Scientist: The target is a cohesin domain-containing protein, and the site is mostly loops, mixing acidic side chains and exposed backbone with hydrophobic patches. How does a nanobody satisfy the polar groups while covering the greasy ones? Numbering runs sequentially along each chain, without an antibody scheme.

Target: MRPVRVTVTGVDVSAPIPIDQYLNPTNVGLGVDILTGTATYTVEHTFDDVFDENFNPATATWFPHPTLQGQVADADGNYAFPPTAVRLNVTVSSGGDVRLNLIQAGAID

Starting nanobody: DVQLQASGGGSVQAGGSLRLSCVASQNILSKYLVGWYRQVPGSQRERVALIDNNKPLYAGSVEGRFTISRDNAKNSIYLQMNNLKPEDSAVYYCRAQRLDDYWGQGTQVTVSS

Backbone model:
Amino acid sequence: MRPVRVTVTGVDVSAPIPIDQYLNPTNVGLGVDILTGTATYTVEHTFDDVFDENFNPATATWFPHPTLQGQVADADGNYAFPPTAVRLNVTVSSGGDVRLNLIQAGAID
Amino acid sequence: DVQLQASGGGSVQAGGSLRLSCVASQNILSKYLVGWYRQVPGSQRERVALIDNNKPLYAGSVEGRFTISRDNAKNSIYLQMNNLKPEDSAVYYCRAQRLDDYWGQGTQVTVSS
């Protein structure tokens, strides 16, 4: 999977980023940058089936990343297991733009 | 493709009330994260209200005054705005987000003192 980049402006959540669950071994690289202002963010993941026709992000179960939760500075992390999707949740912002970079290397290349 | 049509804006005196409505062109909102946002020219768009896990979340500046609701049968979301203040003046946008992301075209709210 090519790098995926989402930016959240102000207090908001990003659209879910689906993860390729067929890559083995699973290693999803995460980088979060606070581009402007200040912000508090959490990277969240779900195991709910995001491709189900009845998927609803408002009722899905979202877990916080173990270390990328309640963060106020640039930080990095990873998933060594395959969530179905990842999102960026900014809960406090003062003029903040926050960017999540998500990289999942292809095993076939 | 889904379109969101926002309406209900207008001019009101401080202390007044308005009810914003947003209707989707297809019956999809029951599966979406739905909310209201506002923007004053030259400022960042701010989230005003969101329904998450069937619970409303509000910006601190509007808590106790604004109420978000959803009517899935009418494929609509609403924002009841009470005790309006001049600082509530903005263009208000509805949003529906799932894997895809839809925005209404906005409705102007102007509160005069």
């Amino acid at each position: 999977m090519r790098p995926v980049r989402v930016t959240v402006t102000g207090v908001d959540v990003s659209a879910p980023i689906p993860i390729d669950q067929y890559l083995n071994p699973t290693n999803v690289g995460l980088g979060v940058d606070i581009l402007t202002g200040t912000a508090t963010y959490t990277v969240e993941h779900t195991f709910d089936d995001v491709f189900d026709e009845n998927f609803n992000p408002a009722t899905a179960t979202w877990f916080p990343h173990p270390t990328l939760q309640g963060q106020v500075a640039d930080a990095d992390g990873n998933y060594a297991f395959p969530p179905t999707a990842v999102r960026l949740n900014v809960t406090v912002s003062s003029g903040g733009d926050v960017r999540l970079n998500l990289i999942q290397a292809g095993a076939i290349d | 493709d889904v379109q969101l049509q926002a309406s209900g804006g207008g001019s009101v005196q401080a202390g007044g009330s308005l009810r914003l409505s947003c209707v989707a062109s297809q019956n999809i909102l029951s599966k979406y994260l739905v909310g209201w946002y506002r923007q004053v020219p030259g400022s960042q768009r701010e989230r005003v209200a969101l329904i998450d896990n069937n619970k409303p979340l509000y910006a601190g500046s509007v808590e106790g005054r604004f109420t978000i609701s959803r009517d899935n049968a009418k494929n609509s979301i609403y924002l009841q705005m009470n005790n309006l203040k001049p600082e509530d003046s903005a263009v208000y946008y509805c949003r529906a987000q799932r894997l895809d992301d839809y925005w209404g075209q906005g409705t102007q709210v102007t509160v005069s003192s």

Colleague: The structures and binding effects are model predictions, so experiments could disagree. Each mutant is compared with the parent, the best design so far.

Scientist: What does Y32E do in the binder's CDR1?

Colleague: It ranks worse. Tyr32 only grazes the target's Asn56 and Ala58, and with glutamate the model cannot place the binder reliably. Added negative charge may suit this acidic site poorly.

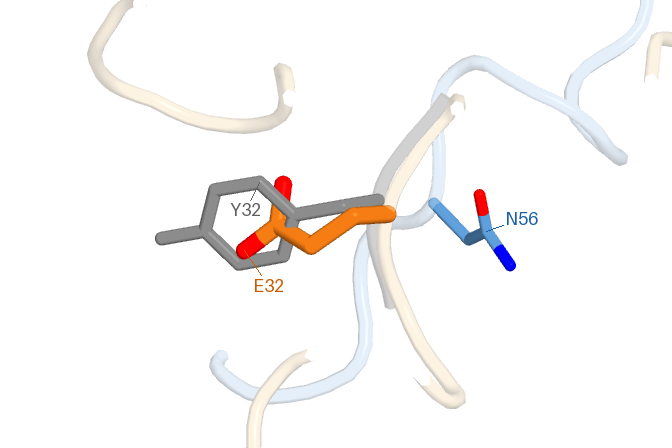
Y32E overlaid on the parent's pose near Asn56, with the old side chain gray, the new one orange and target residues blue. Throughout, dashed lines are the polar contacts of just the one model drawn; the text follows the consensus of the predictions, so the two can differ.

Scientist: And R98L, in CDR3?

Colleague: The calculation strongly disfavors it. Arg98 hydrogen-bonds to the target's backbone at Asp52 and Phe55 and rests against Phe55 and Pro57. Leucine's side chain cannot donate those bonds, which may be why no dependable pose emerges.

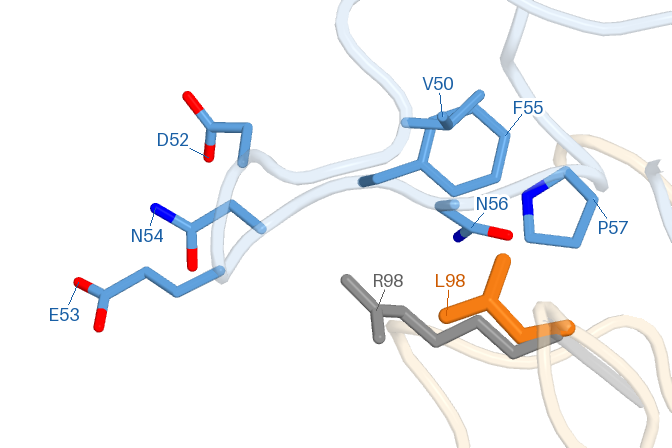
R98L overlaid on the parent's pose beside target Asp52, Phe55 and Pro57.

Scientist: What about Y32S?

Colleague: It ranks far better and becomes the parent. Serine, like tyrosine, only brushes the target's Asn56 and Ala58. Elsewhere, binder Lys31 moves from target Asn54 to Asn56, Leu99 gains target Phe55, and Arg47 leaves target Val11. Perhaps a smaller side chain lets the loops settle.

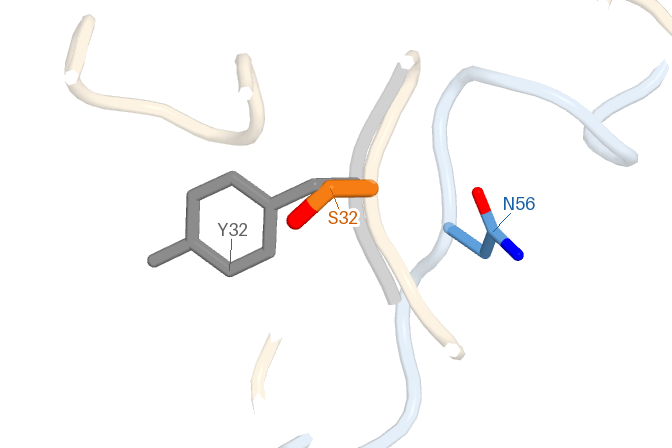
Y32S near target Asn56.

Scientist: Next door, K31N?

Colleague: The predicted effect is strongly negative. Lys31 hydrogen-bonds to the backbone of target Glu53 and leans on Asn56. The mutant has no reliable pose, so I can only infer that asparagine lacks the reach or charge.

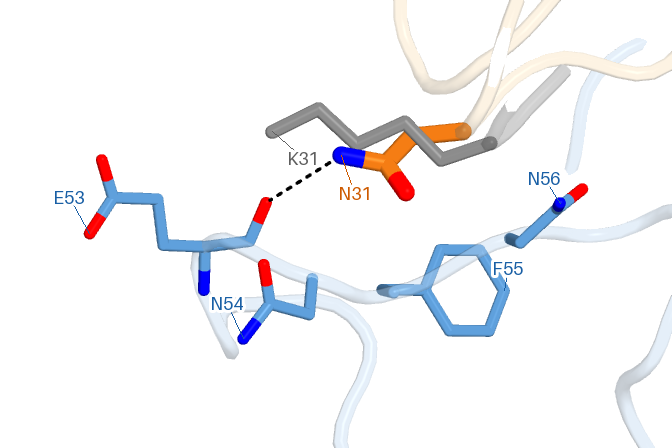
K31N beside target Glu53, Asn54 and Asn56.

Scientist: How does R98K fare?

Colleague: Far worse in the ranking. Arg98 in this parent bonds to the target's backbone at Asp52, Glu53 and Phe55, while the lysine mutant's placement is uncertain. Charge alone seems insufficient: arginine's flat guanidinium can donate hydrogen bonds across a wider span.

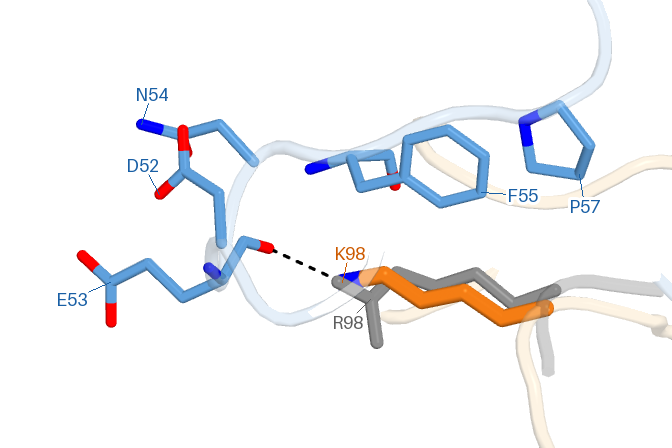
R98K beside target Asp52, Glu53 and Phe55.

Scientist: And S32R?

Colleague: By the model, it is much less likely to bind. Serine's light touch on target Asn56 and Ala58 gives way to no trustworthy pose. Arginine may be too bulky here.

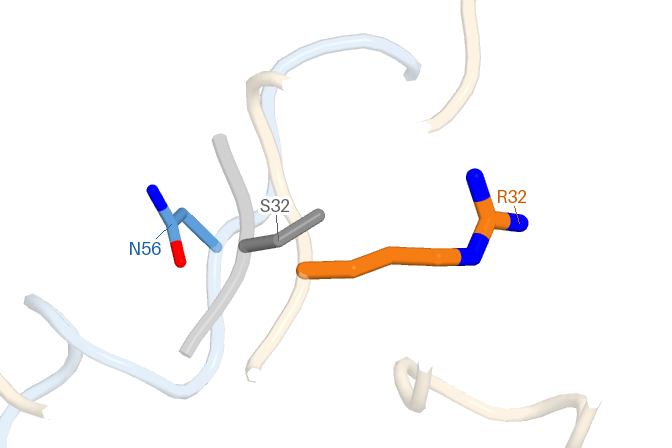
S32R near target Asn56.

Scientist: What happens with Q97F in CDR3?

Colleague: It ranks worse. Gln97 bonds to the backbone of target Val13 and touches Ala15. Phenylalanine gives up the bond and covers Val13, Ser14 and Ala15. Despite some gains elsewhere, binder Leu99 loses target Phe51, so the rigid ring may disturb its neighbors.

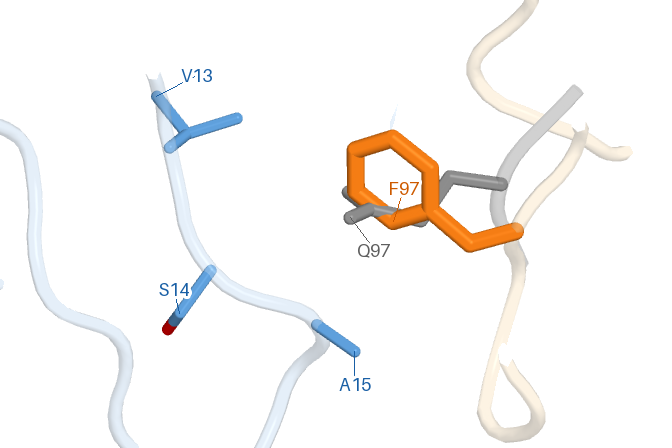
Q97F beside target Val13, Ser14 and Ala15.

Scientist: And Q97M?

Colleague: The calculation favors it, making it the parent. Methionine also forfeits the backbone bond, lying against target Ser14 and Ala15, but Leu99 keeps its contacts and binder Arg47 gains target Val11 and Asp12. A flexible hydrophobic chain plausibly fits better than a ring.

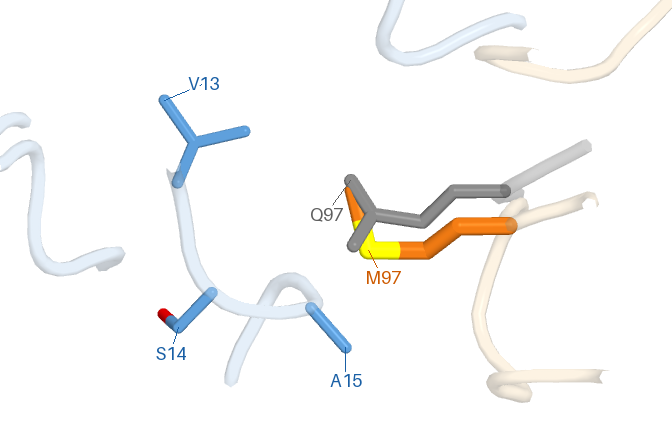
Q97M beside target Val13, Ser14 and Ala15.

Scientist: What does S32G do?

Colleague: It is strongly disfavored by the calculation. Gly32 gains a backbone hydrogen bond to target Asn56, but binder Ser30 loses its own, and the backbone bond between CDR2's Asn53 and target Ala58 disappears. Glycine's flexibility may let the loop rearrange unhelpfully.

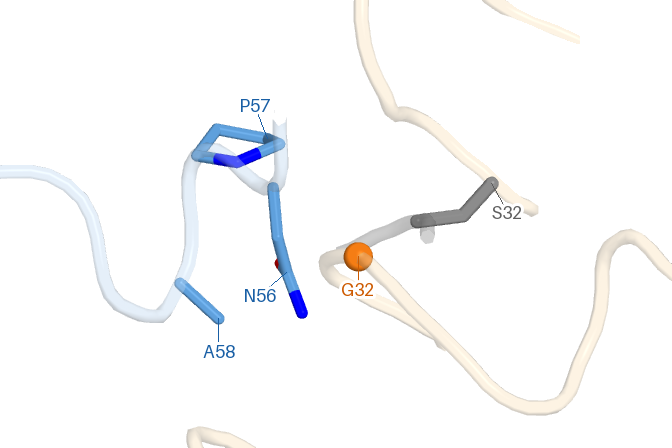
S32G beside target Asn56, Pro57 and Ala58.

Scientist: And S30T, also in CDR1?

Colleague: The ranking is essentially unchanged, and Ser30 stays. Both residues bond to target Asn56 through their backbone, which probably makes the extra methyl unimportant.

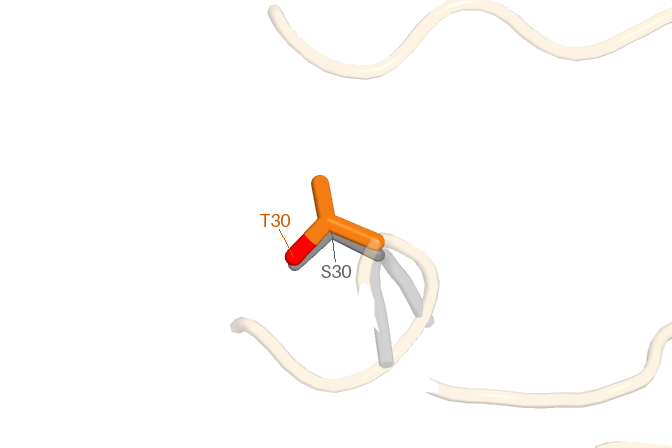
S30T, with no target residue near enough to be drawn.

Scientist: What about D101T in CDR3?

Colleague: The predicted effect is positive, and this becomes the parent. Either residue merely skims target Ala15. Binder Lys31 shifts from target Asn54 to Asn56, and Arg47 loses some packing with target Asp12. These contacts don't explain the gain, though shedding negative charge near an acidic target might.

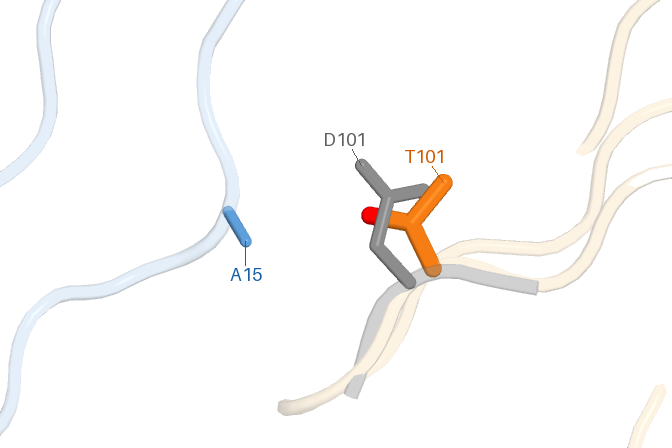
D101T near target Ala15.

Scientist: How does R98I compare?

Colleague: It ranks far worse. Isoleucine still touches target Phe55 but loses Pro57 and arginine's backbone bonds. The salt bridge from binder Arg47 to target Asp12 goes too.

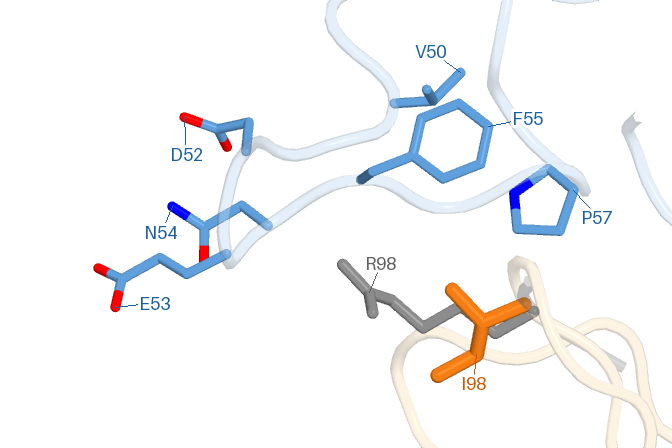
R98I beside target Asp52, Phe55 and Pro57.

Scientist: And R98Y?

Colleague: The model makes it much less likely to bind. Tyrosine meets target Phe55, but its hydroxyl replaces none of the backbone bonds, and binder Leu99 loses target Val50.

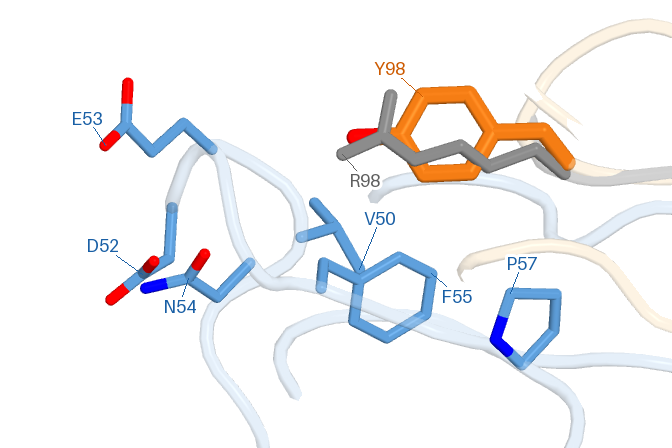
R98Y beside target Val50, Asp52 and Phe55.

Scientist: What about R98M?

Colleague: Its predicted effect is strongly negative. Methionine makes only glancing contact with target Pro16 and Pro57, while binder Leu99 loses target Phe55 and Arg47 loses its salt bridge. A long chain without the guanidinium apparently cannot hold this loop.

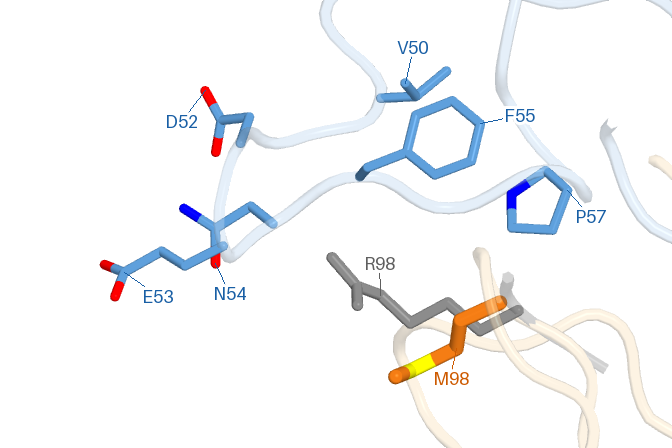
R98M beside target Asp52, Phe55 and Pro57.

Scientist: What does S32T do?

Colleague: It ranks worse. Threonine grazes target Asn56 and Ala58 as serine does, but binder Lys31 slides from Asn56 toward target Glu53 and Asn54. Even an added methyl may nudge CDR1.

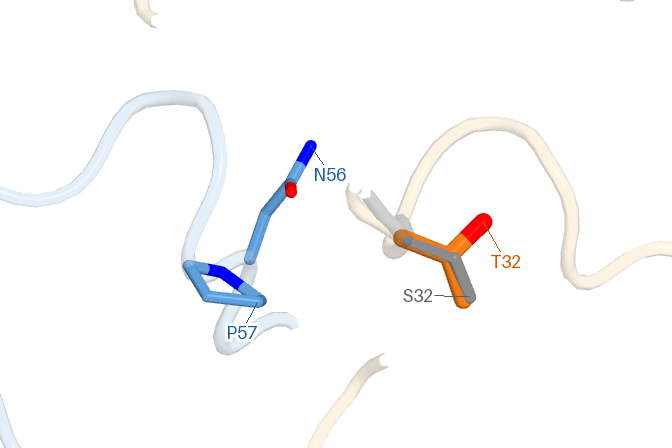
S32T near target Asn56 and Pro57.

Scientist: And S32K?

Colleague: The calculation disfavors it heavily. Lys32 gains a backbone bond to target Asn56, but binder Arg98 loses its bond to target Glu53, Arg47 loses its salt bridge, and Lys31 moves to target Asn54. Accommodating a long side chain seems to disturb the wider interface.

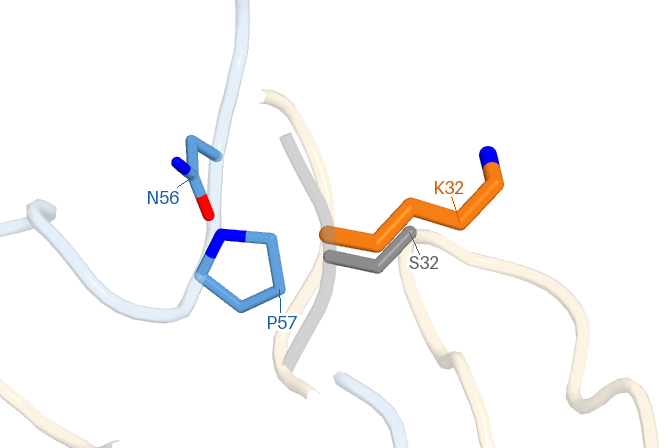
S32K near target Asn56 and Pro57.

Scientist: What about R95P, at the base of CDR3?

Colleague: It ranks far worse. Arg95 forms a salt bridge with target Asp12, and the proline mutant has no convincing pose. Proline both removes the charge and constrains the backbone, so either could be responsible.

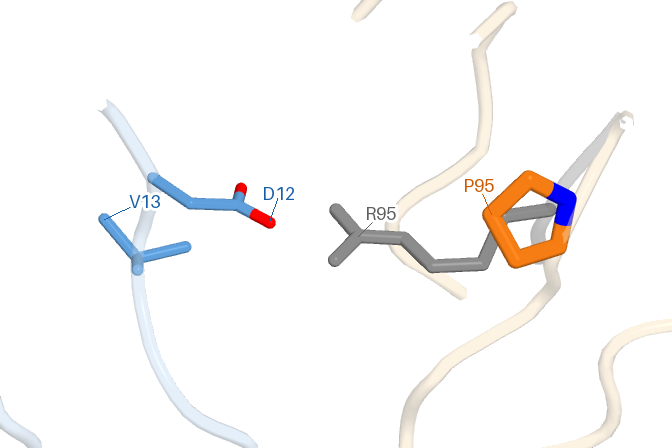
R95P overlaid on the parent's pose near target Asp12 and Val13.

Scientist: Which design comes out best overall?

Colleague: Y32S/Q97M/D101T, which ranks far better than the start and has a confidently predicted interface.

Final nanobody: DVQLQASGGGSVQAGGSLRLSCVASQNILSKSLVGWYRQVPGSQRERVALIDNNKPLYAGSVEGRFTISRDNAKNSIYLQMNNLKPEDSAVYYCRAMRLDTYWGQGTQVTVSS

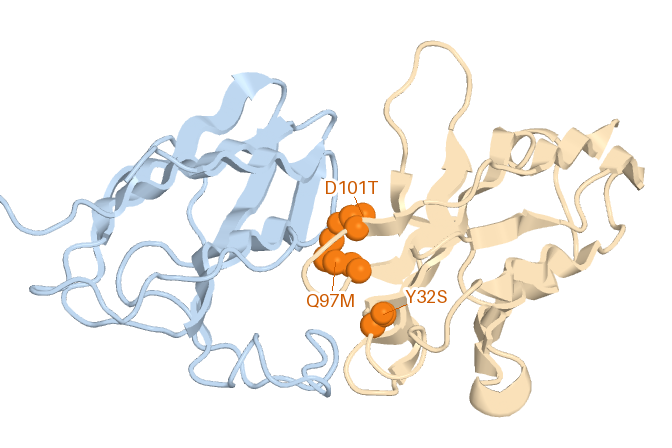
The final complex, with the target pale blue, the binder pale orange and the side chains changed by Y32S/Q97M/D101T as orange spheres.

Scientist: So what does this target want from a binder?

Colleague: The predictions favor Arg98 bonding to the target's backbone at Asp52, Glu53 and Phe55, Lys31 reaching the backbone of target Glu53, and Arg95 pairing with target Asp12. They prefer serine at binder position 32, flexible hydrophobic methionine at 97 over target Val13 to Ala15, and threonine over aspartate at 101. Position 30, bonding through its backbone, accepts serine or threonine.

Other modelled contacts are untested by substitution. Binder Leu99 covers target Val50, Phe51 and Phe55, Leu33 and Asn53 meet target Ala58, and in the framework Tyr37 and Arg47 engage target Asp12 while Gln44 reaches target Thr9 and Asp97.

The calculations argue against replacing Arg98, even with lysine, and against asparagine at 31, proline at 95, phenylalanine at 97, and glycine or anything tried that is larger than serine at 32.